Engineer: The binder covers a largely helical surface of a phosphate acyltransferase from Pseudomonadota, with exposed hydrophobic side chains and charged neighbors.

The target is: MSDELGQQRPERQIRVLVDGHGGDDAPEMVLDALQQVLSPAFASQFLLPLTFGIVGQEDLLRPLLEKRGLTDRVTLVPAADIIGMCDAPALALRRKKNSSIHVGARMVRDGDWDALVSAGNTGALMAVSKFILKTLPGIDRPAIASMIPASNNGRTLMLDAGANSECTSDHLVQFAIMGSCYMQAAEGIEYPRVGLLNIGSEEIKGTDVIKLTSAKLTDSELNYIGNVEGTDLFGNDVDVVVCDGFVGNVALKTMEGTARFLAENMRSELTSGLVAKTGALMARSALKRFKDKVNPGKYNGAPLLGLNGIVVKSHGGADADSFTCAIGVACREVSENLTDRITESVQELMDA

The starting binder is: GSSLSGKTREELEEEIAENKEKLAEVFAQMRKYSRKIKAAEAYYLSTDPEEDEEEDEEALEELEEYIKEFDKYEDEAVEIAIQITKDKIALAL

Analyst: Two binder helices lie across that surface. All structures and binding effects here are computed and would need testing by experiment.

Engineer: Take I67E/T85V. Binder I67 rests against target A88, and T85 against target T258.

Analyst: The score is essentially unchanged. Both replacements only graze the target, suggesting that neither original contact is critical.

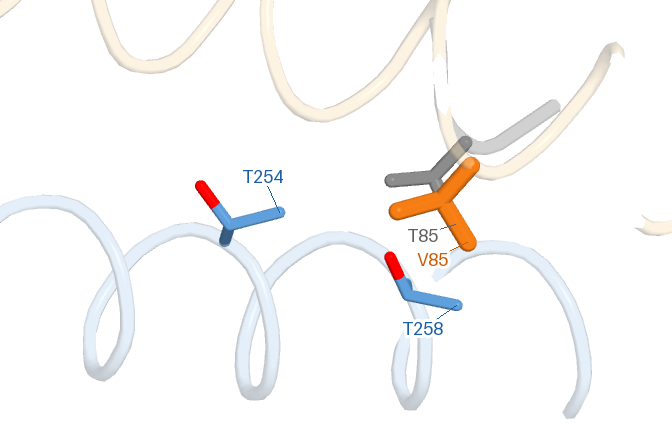
T85V is shown with target T254 and T258, with the old side chain gray, the new one orange and the target blue. Only one of the repeated predictions is pictured each time, with dashes for its possible hydrogen bonds; only those that persist from model to model count as bonds in the text.

Engineer: What about K38A/D75E? Binder K38 sits near the like-charged target R141, while D75 has no steady contact.

Analyst: Predicted binding holds level. Neither new residue engages the target, so the repulsion probably costs little.

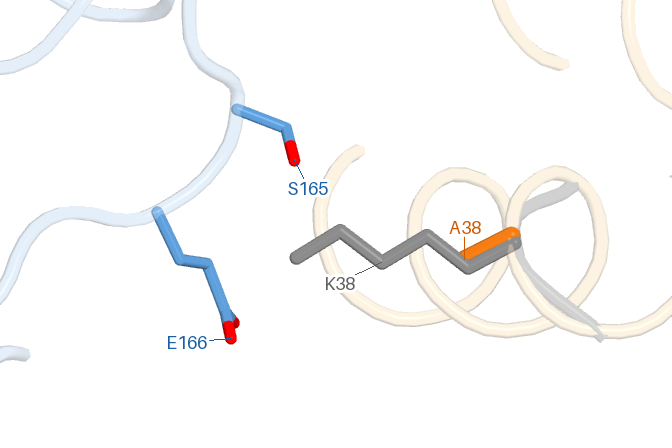
K38A is shown with target S165 and E166.

Engineer: In R35N/L45K, binder R35 starts out salt-bridged to target E166, and L45 lies against target A90 and R94.

Analyst: That is a predicted loss. N35 only brushes target E166, which binder R31 now pairs with, and K45 loses contact. Lysine may be unwelcome beside the target's arginine, though either substitution could be responsible.

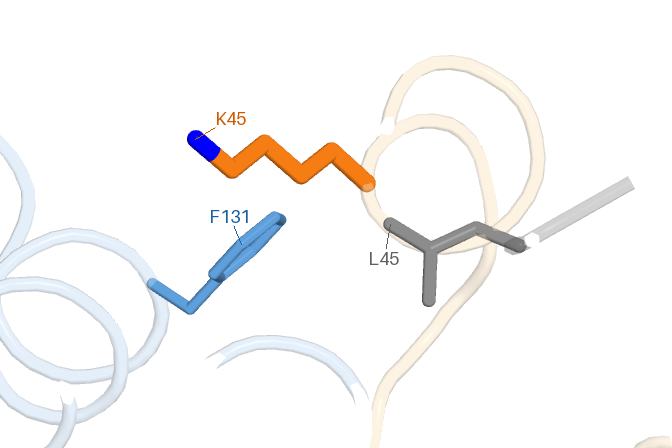
L45K is shown with target F131, the old binder laid onto the new pose.

Engineer: And R31Y/T85N? Binder R31 leans on target F246, and T85 on target T258.

Analyst: This candidate is superior by the score and becomes the current lead. Y31 packs against target E166 and F246 and hydrogen-bonds to D244, while N85 hydrogen-bonds to target T258. Combining packing with polar bonds plausibly helps, but the credit cannot be divided.

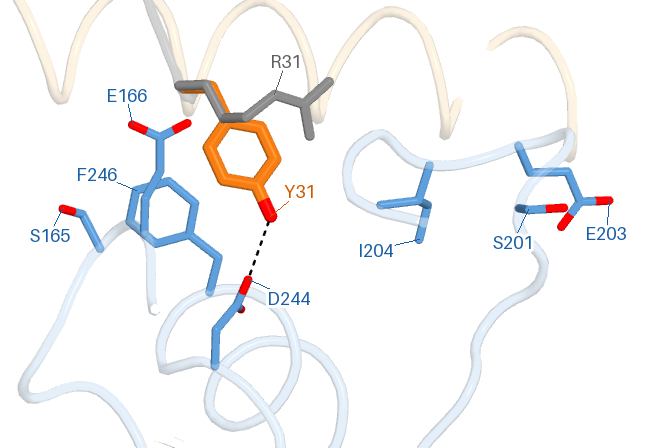
R31Y is shown with target residues including E166, D244 and F246.

Engineer: On that lead comes V26A/E64Y/A81D. Binder V26 and E64 lack steady contacts, and A81 touches target T254.

Analyst: It is predicted to bind better, and all three carry forward. Y64 lies against target A88 and hydrogen-bonds to its backbone, D81 hydrogen-bonds to target T254, and A26 stays uninvolved. The added bonds may explain the gain.

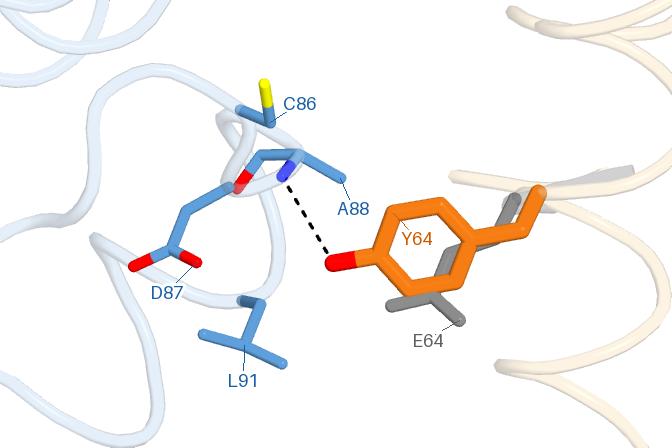
E64Y is shown with target C86, D87, A88 and L91.

Engineer: Consider E41D/E50D. Binder E41 skims target P89 and A90, and E50, in the loop, has no steady partner.

Analyst: The predicted loss is large. D41 grazes target A90 and D50 remains free, but binder Y44, T47 and E57 lose contacts with target A90, R94 and R95, respectively. Aspartate is shorter and less favorable in helices, so it may unsettle this end.

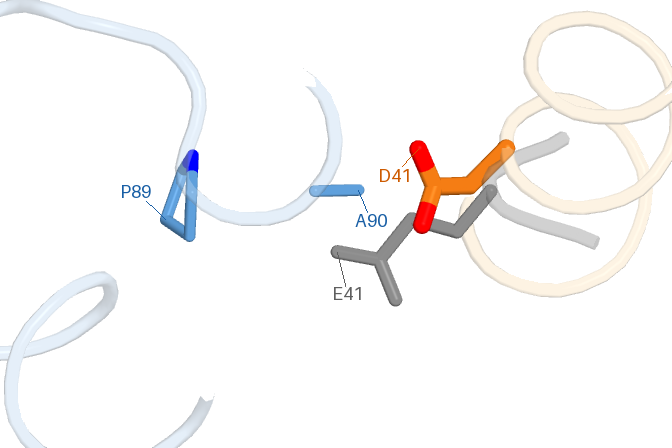
E41D is shown with target P89 and A90.

Engineer: How does Y31W/V78E fare? Binder Y31 touches target E166, I204 and F246 and bonds to D244; V78 sits against target V250 and K253.

Analyst: It is far inferior by the score. The modelled placement is too uncertain to read contacts from. Tryptophan's bulk or a charge beside the target's valine could be the cause, but both are guesses.

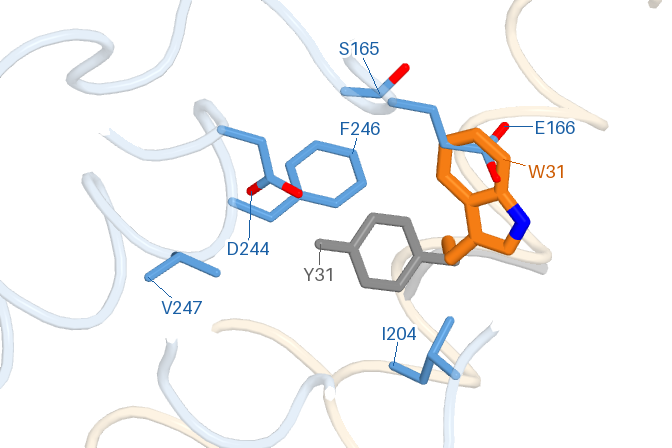
Y31W is shown with target residues including D244 and F246, the variant laid onto the earlier design's pose.

Engineer: For D56K/A77V, binder D56 begins with salt bridges to target R94 and R95, and A77 touches target V250.

Analyst: Predicted binding is worse. V77 keeps its contact, but K56 has none. Losing an acid that faces arginines is the likely cost, although the larger valine may contribute.

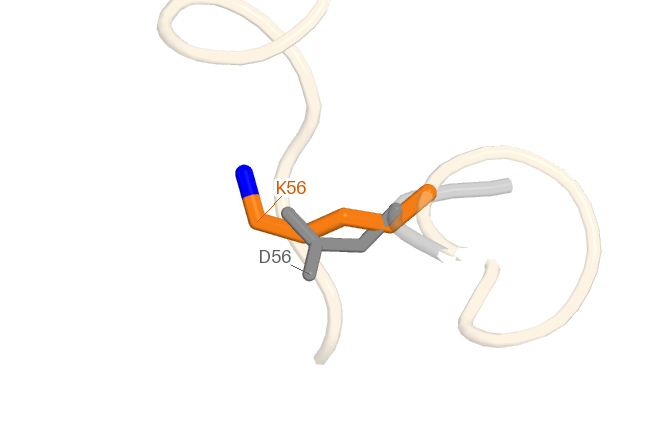
D56K is shown with the old binder laid onto the new pose and no target residue close enough to draw.

Engineer: What of L45I/E74I? Binder L45 meets target A90; E74 hydrogen-bonds to target N249 and forms a salt bridge with K253.

Analyst: The pair brings a predicted loss. Both isoleucines make only glancing contact. A hydrocarbon side chain cannot replace glutamate's polar bonds, which probably accounts for part of it.

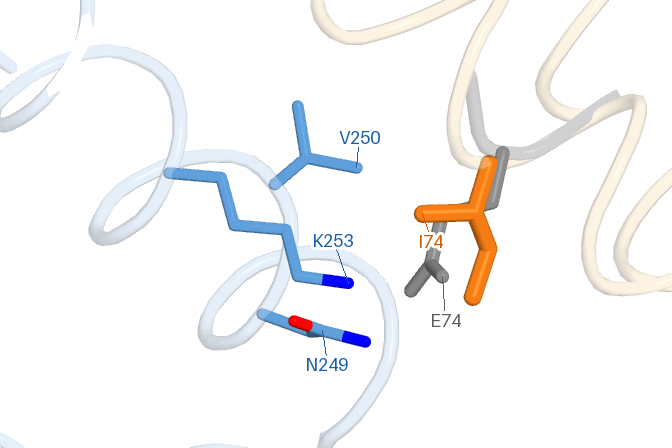
E74I is shown with target N249, V250 and K253.

Engineer: Then Y64Q/I67K. Binder Y64 packs against and bonds to target A88, which I67 hardly reaches.

Analyst: The score is about even, so the lead stays. Q64 loses contact and K67 brushes target P89. The tyrosine therefore looks dispensable, despite arriving in an improved candidate.

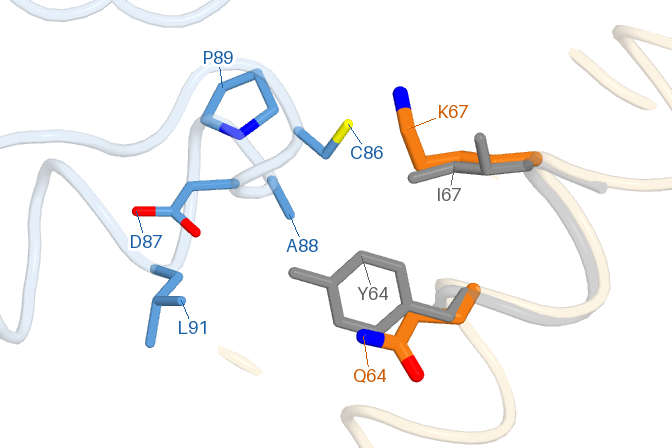
Y64Q/I67K is shown with target C86, D87, A88, P89 and L91.

Engineer: Take Y31R/E57K. Binder Y31 still bonds to target D244 beside F246, and E57 pairs with target R95.

Analyst: There is no clear predicted change. K57 loses its partner, while R31 forms a salt bridge with target D244 and packs against F246. Arginine apparently can fill much of tyrosine's role.

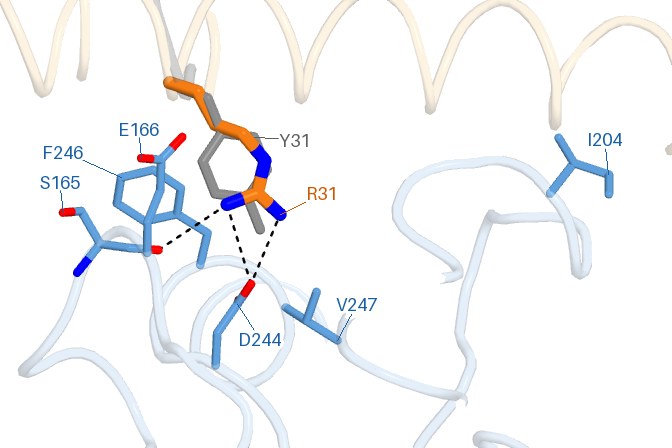
Y31R is shown with target residues including E166, D244 and F246.

Engineer: And S34G/L45M? Binder S34 hydrogen-bonds to target S165 and touches F246; L45 rests on target A90.

Analyst: A predicted gain makes this the current lead. M45 reaches both target A90 and R94, perhaps because methionine is long and flexible. G34 loses the hydrogen bond and only skims target F246, so the contacts explain the gain incompletely.

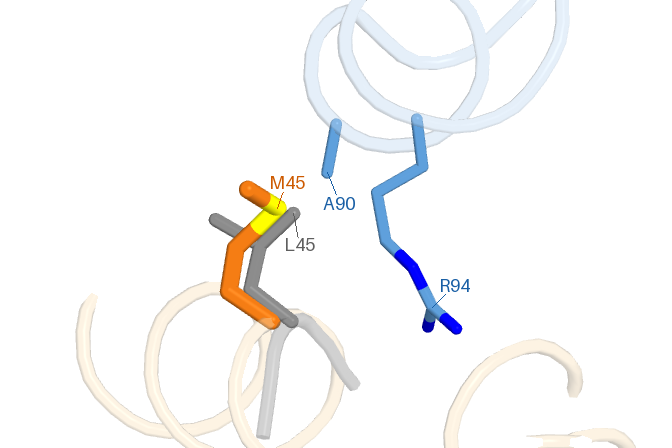
L45M is shown with target A90 and R94.

Engineer: Consider L23E/Y44E/E74K. Binder L23 touches target G200. Y44 packs against target A90 and R94 and bonds to R94 and R95, while E74 holds target N249 and K253.

Analyst: It is predicted to bind much worse. E23 and E44 lose contact, K74 merely grazes the target, and binder T47 and D56 release target R94. Lost packing and a lysine near target K253 could both contribute.

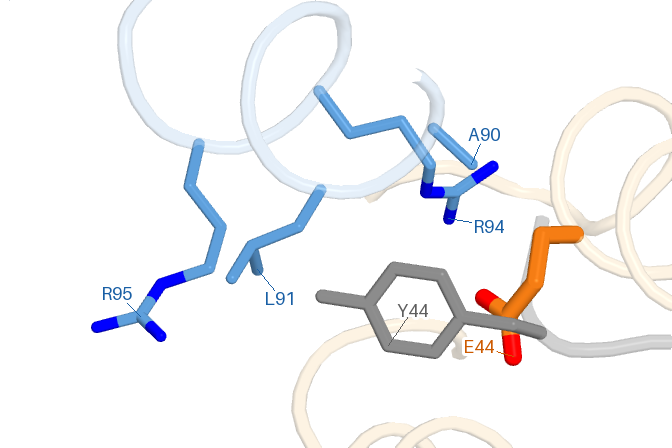
Y44E is shown with target A90, L91, R94 and R95.

Engineer: What about E41D/K88M? Binder E41 now packs against target A90, and K88 has no steady contact.

Analyst: By the score, it is inferior. D41 scarcely reaches target A90, and M88 stays free. Both candidates containing E41D decline, which suggests glutamate's length matters without isolating it.

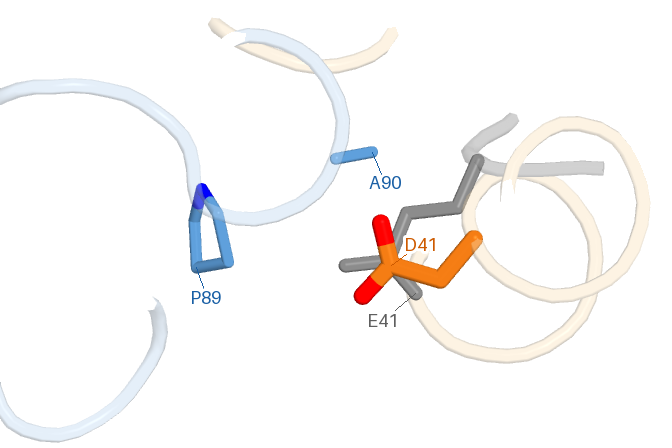
E41D is shown with target P89 and A90.

Engineer: In L60N/D81S, binder L60 starts against target L91, and D81 is hydrogen-bonded to target T254.

Analyst: The result is a predicted loss. Both replacements still touch those partners, but S81 lacks the hydrogen bond, and polar N60 is probably a poorer match for leucine.

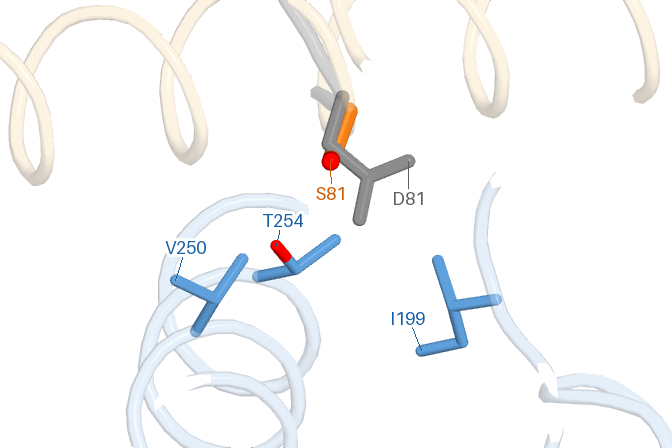
D81S is shown with target I199, V250 and T254.

Engineer: Which design is best overall, and what does this target want?

Analyst: The best combines R31Y/T85N, V26A/E64Y/A81D and S34G/L45M. It is far superior to the start by the score, with a confidently predicted interface.

Its sequence is: GSSLSGKTREELEEEIAENKEKLAEAFAQMYKYGRKIKAAEAYYMSTDPEEDEEEDEEALEELYEYIKEFDKYEDEAVEIDIQINKDKIALAL

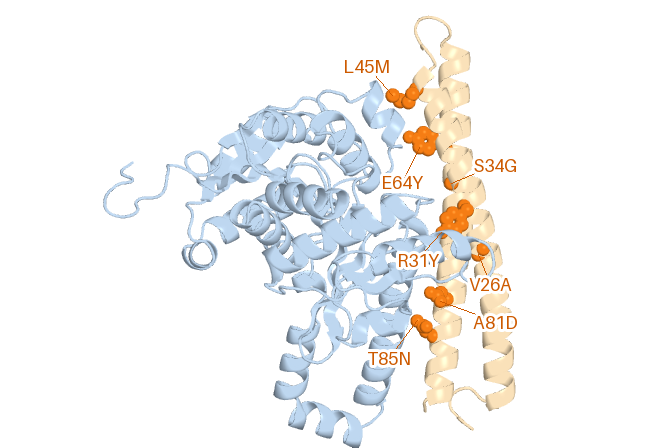
The final complex is shown with the target pale blue, the binder pale orange and side chains that differ from the start as orange spheres.

Analyst: The predictions favor hydrophobic cover for target F246, V247 and V250, supplied by binder F27, M30, F70, A77 and V78. Around target A90, L91, R94 and R95, they favor the packing of binder E41, Y44, M45 and L60, with an acid at binder position 56.

Polar partners complete the modelled interface: binder tyrosine or arginine at 31 for target D244, R35 for target E166, E74 for target N249 and K253, and D81 and N85 for target T254 and T258. Binder positions 38, 57, 64 and 67 appear tolerant.

Since the substitutions come in groups, the cautions are inferences. The predictions argue against shortening binder E41, removing the acids at binder 56 or 74, and placing charges at binder packing positions 23, 44, 45 or 78.